Client: My target is a bacterial phage gp6-like head-tail connector protein, with this sequence: MYITLEQAKKHLLVDEDFRADDMYILDLIAVAEDSVSKHLDIALDELEVGGTLPPAIIHAMLLMIGNLYANREPVSYGTVVKIPYSYEYLIGLYRKYTIK

The starting binder is an antibody Fv: VH: DVQLQESGPSLVKPSQTLSLTCSVTGDSISSDDWSWIRKFPGNRLEYMGYVDYSGKAEYNPSLKSRISITRDTSKNQYYLDLNSVTTEDTATYYCANRYGDYWGQGTLVTVSA VL: DIVLTQSPATLSVTPGNSVSLSCRASQSISYGLHWYQQKSHESPRLLIKYADMPESGIPSRFRGRGRGTRFRLSINSVETEDFGMYFCQQIKGSIYTFGGGTKLEIK

Predicted structure:
Amino acid sequence: MYITLEQAKKHLLVDEDFRADDMYILDLIAVAEDSVSKHLDIALDELEVGGTLPPAIIHAMLLMIGNLYANREPVSYGTVVKIPYSYEYLIGLYRKYTIK
Amino acid sequence: DVQLQESGPSLVKPSQTLSLTCSVTGDSISSDDWSWIRKFPGNRLEYMGYVDYSGKAEYNPSLKSRISITRDTSKNQYYLDLNSVTTEDTATYYCANRYGDYWGQGTLVTVSA
Amino acid sequence: DIVLTQSPATLSVTPGNSVSLSCRASQSISYGLHWYQQKSHESPRLLIKYADMPESGIPSRFRGRGRGTRFRLSINSVETEDFGMYFCQQIKGSIYTFGGGTKLEIK
């Protein structure tokens, strides 16, 4: 995974010793990875530089994790999580132009 | 520096209760969740269950009616009781925190007539 | 109930060669998988946590990867001290079950 549990917990302001949400946070990391890959229509390993992702992509993933963690209560008809504009901007830096 | 040490009998007769103690030093047992794991002859590991920081226990369904995991925070110890043992319960028993950071050395318990 | 299937059951290797061990989960466990090494007469040793994060002090020749249902542990250039049992463990459920293990032995 491109974001460690420790990095995510620091971003979420969750104490390292608080382990009750660990699997939920790991699930959010996986969601962020899938969302970026789908958004850019690319496998994440194709974005790798030195075994990691570009900082803008990492920060975009952390923004998504933070937003999902803050809104983690289920909403039966409003399951769509609004993504911050900064996420769209950061992801857009890596979107390849395609003429249709 | 957290250390775990198993203690108890090395030989138990069939139909009896197997009782083991894990003594924890270097931290309070109230600050973590604590588990029992056993290794059978033939190198198979079985996660038996744990007791959480609040004293609530969860058990492997395969053992549910025979197992009890409890703790004593004043002695900084937690315990395994396994009822109605058979020779199939012969194993090396380990104590460990739930998350796998700390392990005891293990104690071999043989169930034999 | 989450079942972990490890393969192969036994893997014979000459020191210096590289190997890969497999662990398959019966349902998605996300990154919720740990790898342990257990040598004869020792307690299990946590090698890799959360599928791909090495524990502190683990040699870099050990590498974990995978997510969901398929996981691998790679050992590059096996050393003589690496022989022993390897177990995967899932941490998605409330009870952290183990796979059946892979024995790594000298060829």
């Amino acid at each position: 995974m491109y974001i460690t549990l420790e990095q995510a917990k620091k971003h979420l302001l969750v104490d390292e010793d608080f382990r009750a949400d660990d699997m939920y946070i790991l699930d959010l990391i996986a969601v962020a990875e899938d969302s970026v890959s789908k958004h850019l229509d690319i496998a994440l390993d194709e974005l790798e530089v030195g075994g990691t992702l570009p900082p803008a992509i990492i920060h975009a993933m952390l923004l998504m994790i933070g937003n999902l963690y803050a809104n983690r209560e289920p909403v039966s008809y409003g399951t769509v999580v609004k993504i911050p504009y900064s996420y769209e901007y950061l992801i857009g830096l890596y979107r390849k132009y395609t003429i249709k | 520096d957290v250390q775990l040490q198993e203690s108890g009998p090395s030989l138990v007769k069939p139909s009896q209760t197997l009782s083991l103690t894990c003594s924890v030093t270097g931290d309070s047992i109230s600050s973590d969740d604590w588990s029992w794991i056993r290794k059978f002859p033939g190198n198979r590991l079985e996660y038996m269950g744990y007791v959480d920081y609040s004293g609530k226990a969860e058990y492997n369904p395969s053992l549910k009616s025979r197992i009890s995991i409890t703790r004593d925070t004043s002695k900084n110890q937690y315990y395994l009781d396994l009822n109605s043992v058979t020779t199939e319960d012969t194993a090396t028993y380990y104590c460990a925190n739930r998350y796998g950071d700390y392990w005891g050395q293990g104690t071999l318990v043989t169930v034999s007539a | 109930d989450i079942v972990l299937t490890q393969s192969p059951a036994t893997l014979s290797v000459t020191p210096g060669n590289s190997v890969s061990l497999s662990c398959r989960a019966s349902q998605s466990i996300s990154y919720g998988l740990h790898w342990y090494q257990q040598k004869s007469h020792e307690s299990p040793r946590l090698l890799i946590k959360y599928a791909d994060m090495p524990e502190s002090g683990i040699p870099s020749r050990f590498r974990g990867r995978g997510r969901g249902t398929r996981f691998r542990l790679s050992i590059n250039s096996v050393e003589t001290e690496d022989f022993g049992m390897y177990f995967c463990q899932q941490i998605k459920g409330s009870i952290y079950t183990f796979g059946g293990g892979t024995k790594l032995e000298i060829k």

Where do they meet?

Consultant: On a mostly helical surface of the target. M1, L5, M23, L26 and A30 offer nonpolar surface, D27, E33 and D34 are acidic, and R19 is basic. Numbering is sequential along each chain, not by an antibody scheme. I call binder residues heavy or light, and all others are the target's.

Light Y31 and light Y50 cover much of the nonpolar surface, with light D52 and light M53 beside M1. Light K92 forms a salt bridge with D27, and light R67 with E33 and D34. Heavy Y99 and heavy D101 meet R19. All structures and binding changes here come from a model's predictions for each variant, not from measurements.

Client: What does the first trial, heavy N97E, do?

Consultant: It is predicted to be harmless, with no clear gain. The asparagine in CDR-H3 only grazes target R19, whereas glutamate forms a salt bridge with it. R19 already pairs with heavy D101, so another acid may add little. The starting design stays.

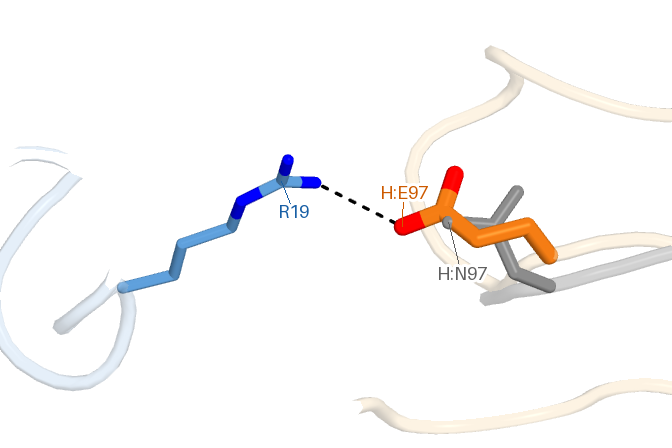
Heavy N97E beside target R19, with the old side chain gray, the new one orange and the target's residues blue. In every panel, a dashed line is a polar contact in that particular model; the description keeps to bonds found in a majority of the models.

Client: And light D52V with light M53H?

Consultant: Predicted affinity is lower. In CDR-L2, valine still touches target M1 but cannot make the aspartate's hydrogen bond to its backbone. Histidine lies against M1 and T4, as methionine does. The missing bond is a plausible cause, though either replacement could contribute.

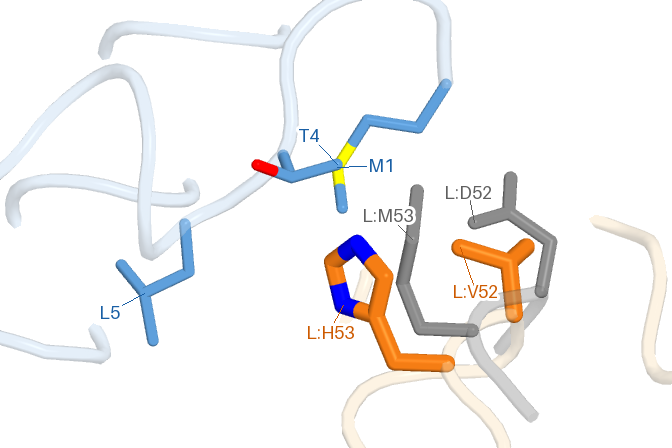
Light D52V and light M53H with target M1, T4 and L5.

Client: What about heavy N97Y?

Consultant: Computed binding hardly moves. The tyrosine has no lasting contact with the target, but the pose shifts. Target R19 trades heavy D101 for heavy D32 and heavy D33, and heavy D32 comes near the like charge of D17. Light K92 loses its salt bridge, and light R67 its hydrogen bond to the A30 backbone. Gains and losses may cancel, and the replacement is not kept.

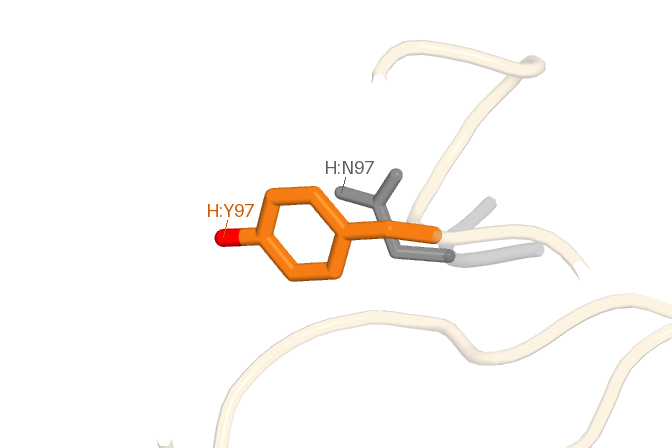
Heavy N97Y, with the old binder laid onto the new pose and no target residue close enough to draw.

Client: How do light Y50H and light D52R fare together?

Consultant: The modelled interaction gets weaker. The smaller histidine keeps target L5 and L26 but no longer reaches M1. Arginine touches M1 without the backbone hydrogen bond, and light S30 loses its bond to D27. A looser hold on M1 may again be part of the cost.

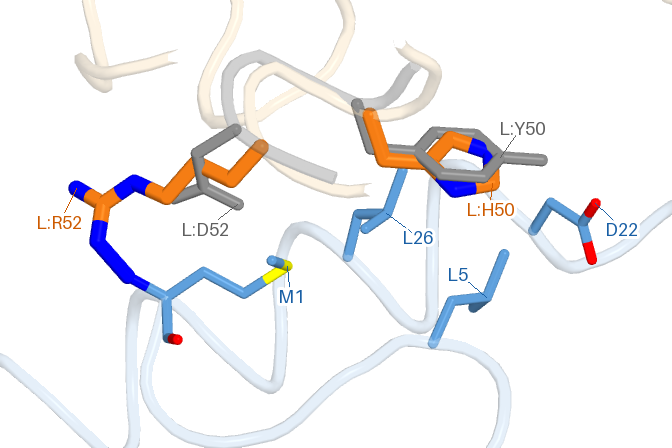
Light Y50H and light D52R among target M1, L5, D22 and L26.

Client: What happens with light G32Y?

Consultant: It is predicted to be very damaging. This CDR-L1 glycine just brushes target M23, and with tyrosine the binder has no reliable placement, so there are no new contacts to interpret. A large ring probably lacks room here.

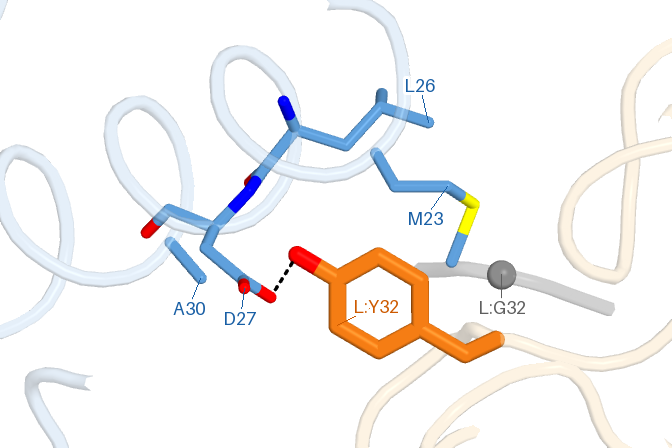
Light G32Y with target M23, L26, D27 and A30.

Client: And light S30T combined with light K92S?

Consultant: The pair is predicted to be tolerated, leaving the starting design in place. Threonine keeps the hydrogen bond to target D27 and, with its extra methyl group, also meets A30. Serine in CDR-L3 stays against M23 but gives up the lysine's salt bridge to D27. One replacement may offset the other.

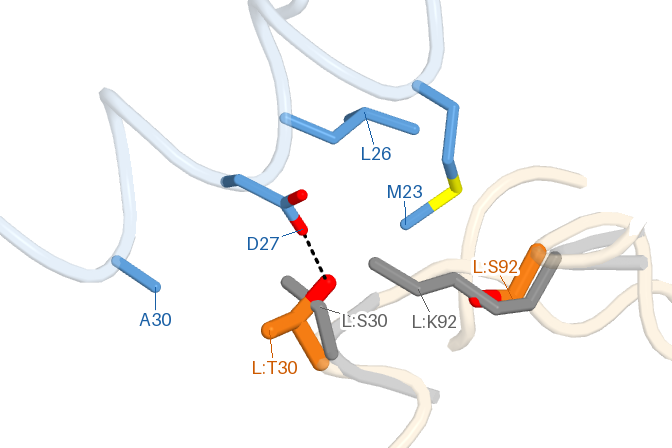
Light S30T and light K92S facing target M23, L26, D27 and A30.

Client: What if light S30T comes with heavy Y53R?

Consultant: Predicted affinity is higher, and this becomes the best design so far. Threonine hydrogen-bonds to target D27 and fits against both D27 and A30. In CDR-H2, arginine skims D17, where tyrosine has no stable contact. Light Y50 also gains a hydrogen bond to R19, while light D52 loses some contact with M1. Closer packing and a positive charge near an acid could both help, but this trial cannot separate them.

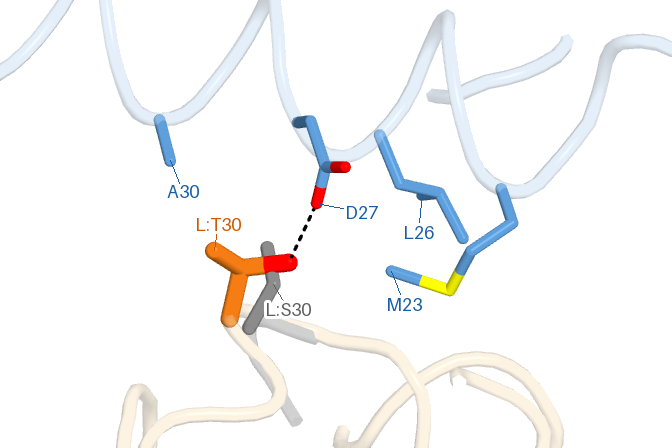
Light S30T beside target M23, L26, D27 and A30.

Client: Building on that pair, what does heavy Y99R do?

Consultant: Computed binding goes down sharply. The tyrosine rests against target R19, and arginine does too, but it puts positive charge next to positive charge. R19 loses its salt bridge with heavy D101 and its hydrogen bond with light Y50. Repulsion is the likely reason.

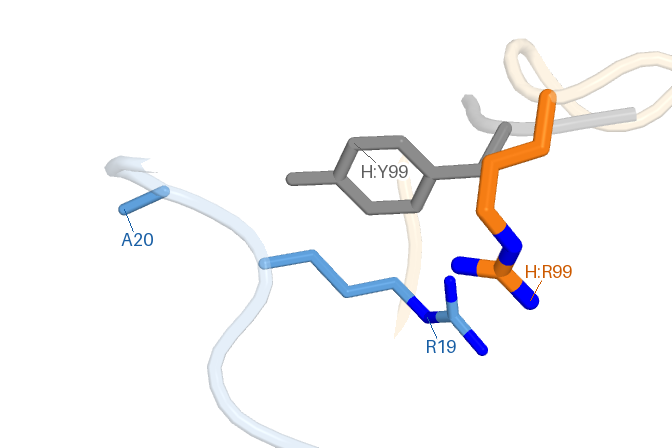
Heavy Y99R next to target R19 and A20.

Client: How about light K92Y?

Consultant: It is predicted to be harmful. Tyrosine preserves the contact with target M23 but has no charge to pair with D27. Light D52 regains contact with M1, and light M53 shifts from T4 to L5, apparently without making up for the salt bridge.

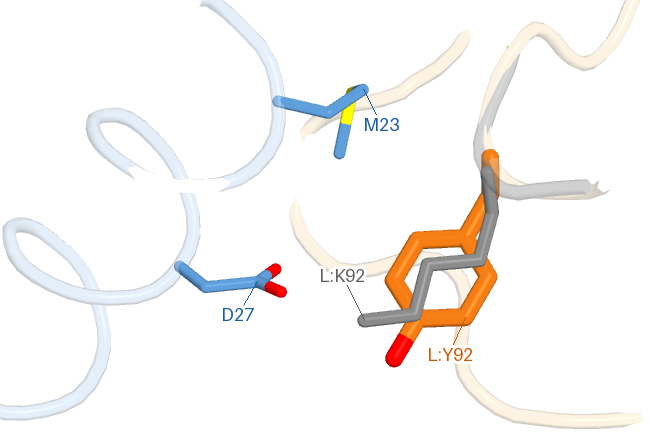
Light K92Y with target M23 and D27.

Client: And light Y31F together with light K92H?

Consultant: The modelled interaction gets much weaker. Phenylalanine stays against target M1, A30 and E33 and exchanges L26 for I29, but it lacks the hydroxyl that bonds to E33. Histidine keeps M23 and makes a hydrogen bond to D27 in place of the salt bridge. Both plausibly loosen the hold on the target's acids, in unknown shares.

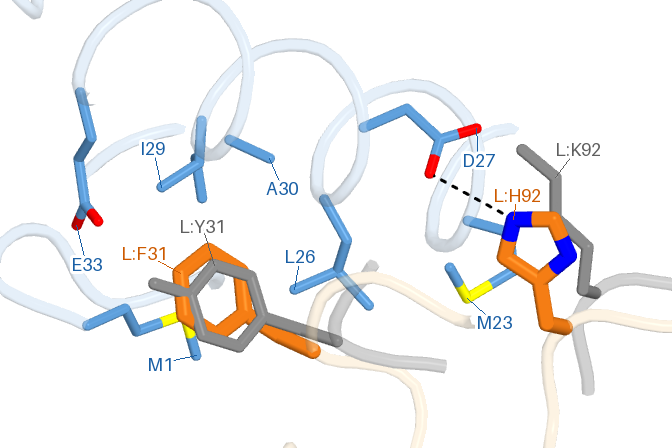
Light Y31F and light K92H with target residues including M23, D27, I29 and E33.

Client: What does light K92R give?

Consultant: Computed binding goes up, so it joins heavy Y53R and light S30T in the best design so far. Like lysine, arginine lies along target M23 and forms a salt bridge with D27, while light I91 eases away from M23. Those contacts alone do not explain the gain. The broad guanidinium group may simply meet the carboxylate with better geometry.

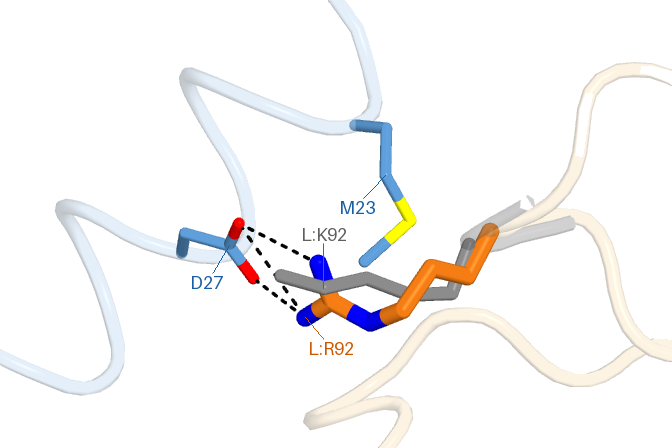
Light K92R with target M23 and D27.

Client: From there, what about light R92S?

Consultant: Predicted affinity is much lower. Serine scarcely reaches target M23 and loses the salt bridge. Light T30 also fits less closely against D27, although light I91 returns to M23. Serine here is tolerated in the earlier pair, but there it replaces lysine and arrives with light S30T, which may mask the cost.

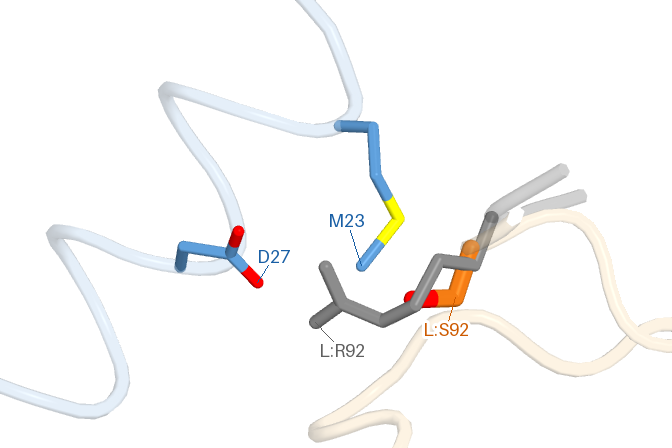
Light R92S with target M23 and D27.

Client: How does light G32I fare?

Consultant: It is predicted to be strongly damaging. Isoleucine presses against target M23 and L26, which glycine only skirts, but light Y31 loses L26 and light R92 loses M23. Light I91 and light M53 also shift their contacts. The added bulk seems to displace useful neighbours, so even a nonpolar side chain facing a nonpolar patch can be costly.

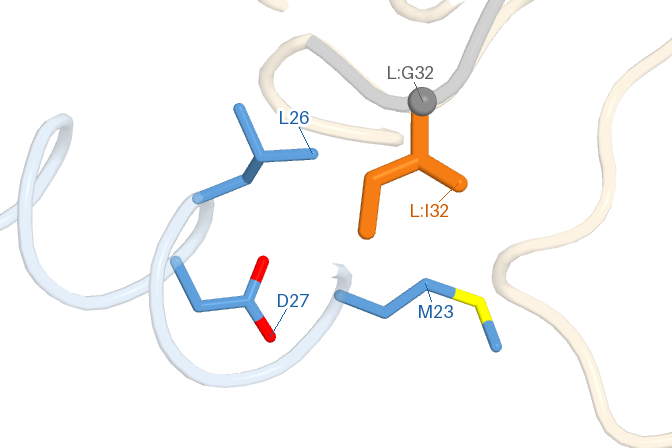
Light G32I facing target M23, L26 and D27.

Client: And heavy D101E with light M53E?

Consultant: Predicted affinity is about the same, and neither is carried forward. The longer acid in the heavy chain keeps the salt bridge with target R19. In the light chain, glutamate only brushes M1, T4 and L5, which suggests that the methionine's closer fit against M1 and T4 is dispensable.

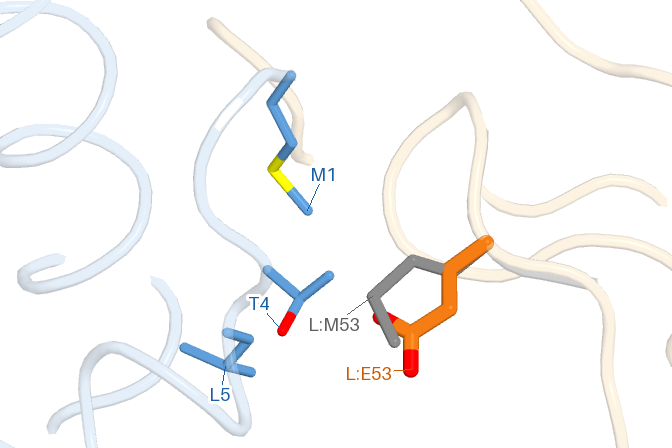
Light M53E near target M1, T4 and L5.

Client: What comes of light T30S plus light G32S?

Consultant: Computed binding drops steeply. At light position 30, serine loses the hydrogen bond to target D27 and the snug fit against D27 and A30. At light position 32, it remains only faintly in touch with M23 and L26, yet light Y31 loses L26 and light R92 loses M23. Light S30 does bond to D27 in the starting design, so replacing the glycine may disturb the loop, though the effects are not separated.

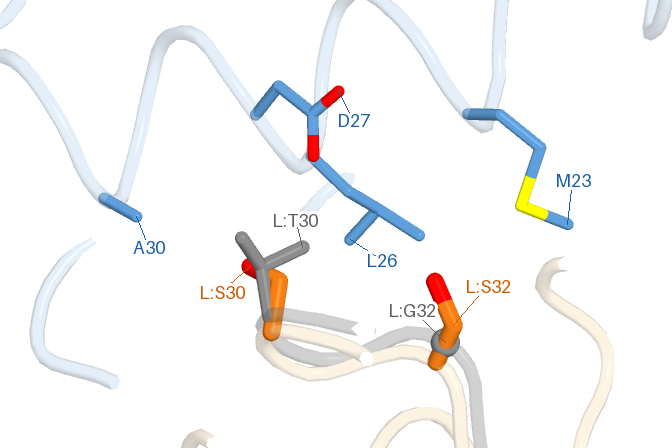
Light T30S and light G32S with target M23, L26, D27 and A30.

Client: What about light I91V?

Consultant: The modelled interaction gets weaker. This CDR-L3 isoleucine makes glancing contact with target M23 and L26, and valine with M23 alone. Light T30 loses its close fit against D27 and A30, while light Y50 gains M23 and light M53 moves from T4 to L5. The isoleucine may matter mainly by positioning its neighbours.

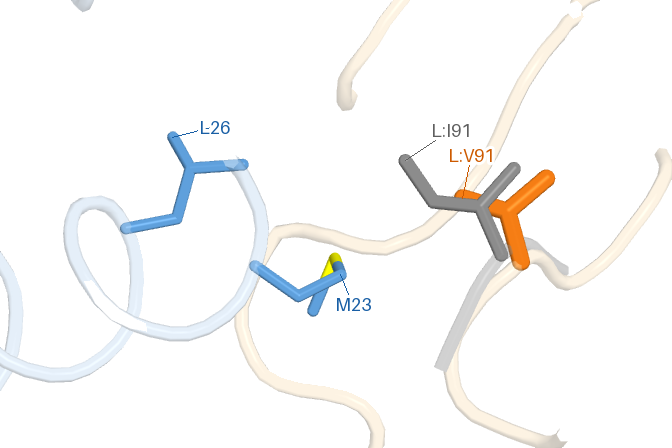
Light I91V near target M23 and L26.

Client: And heavy R53L with light D52E?

Consultant: Together they are predicted to be harmful. Leucine gives up the arginine's faint contact with target D17, while glutamate keeps the aspartate's contacts with M1, including the backbone bond. Elsewhere, packing loosens between light T30 and D27, light Y31 and L26, and light R92 and M23. Either the lost charge or the longer acid could be shifting the pose.

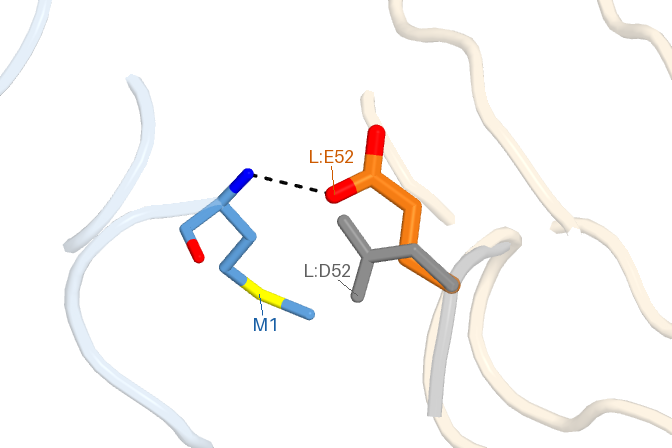
Light D52E beside target M1.

Client: Which design is best overall?

Consultant: The one carrying heavy Y53R, light S30T and light K92R. Its predicted affinity is much higher than the starting design's, with moderate confidence in the modelled interface. Its sequence is: VH: DVQLQESGPSLVKPSQTLSLTCSVTGDSISSDDWSWIRKFPGNRLEYMGYVDRSGKAEYNPSLKSRISITRDTSKNQYYLDLNSVTTEDTATYYCANRYGDYWGQGTLVTVSA VL: DIVLTQSPATLSVTPGNSVSLSCRASQSITYGLHWYQQKSHESPRLLIKYADMPESGIPSRFRGRGRGTRFRLSINSVETEDFGMYFCQQIRGSIYTFGGGTKLEIK

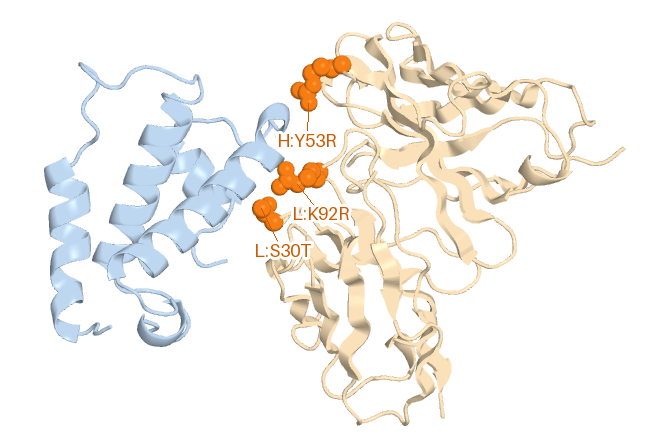
The whole final complex, with the target pale blue, the binder pale orange and the side chains that differ from the start as orange spheres.

Client: So what does this target want from a binder?

Consultant: The predictions favor side chains that combine packing with a polar bond to the target's acids. Around D27, that means light R92, which also covers M23, and light T30, which reaches A30. Light Y31 bonds to E33 and shares M1 and L26 with light Y50, while light D52 holds the M1 backbone. Support for those tyrosines, the aspartate and the threonine comes from paired replacements. Light R67, in the framework, pairs with E33 and D34 but is never varied.

At target R19, the predictions favor heavy Y99 and an acid at heavy position 101. Heavy R53 near D17 may help, though its share is unknown. Heavy position 97 and light position 53 appear more permissive. The things to avoid are a positive charge beside R19, an uncharged residue at light position 92, shortening light I91, and adding bulk at light G32.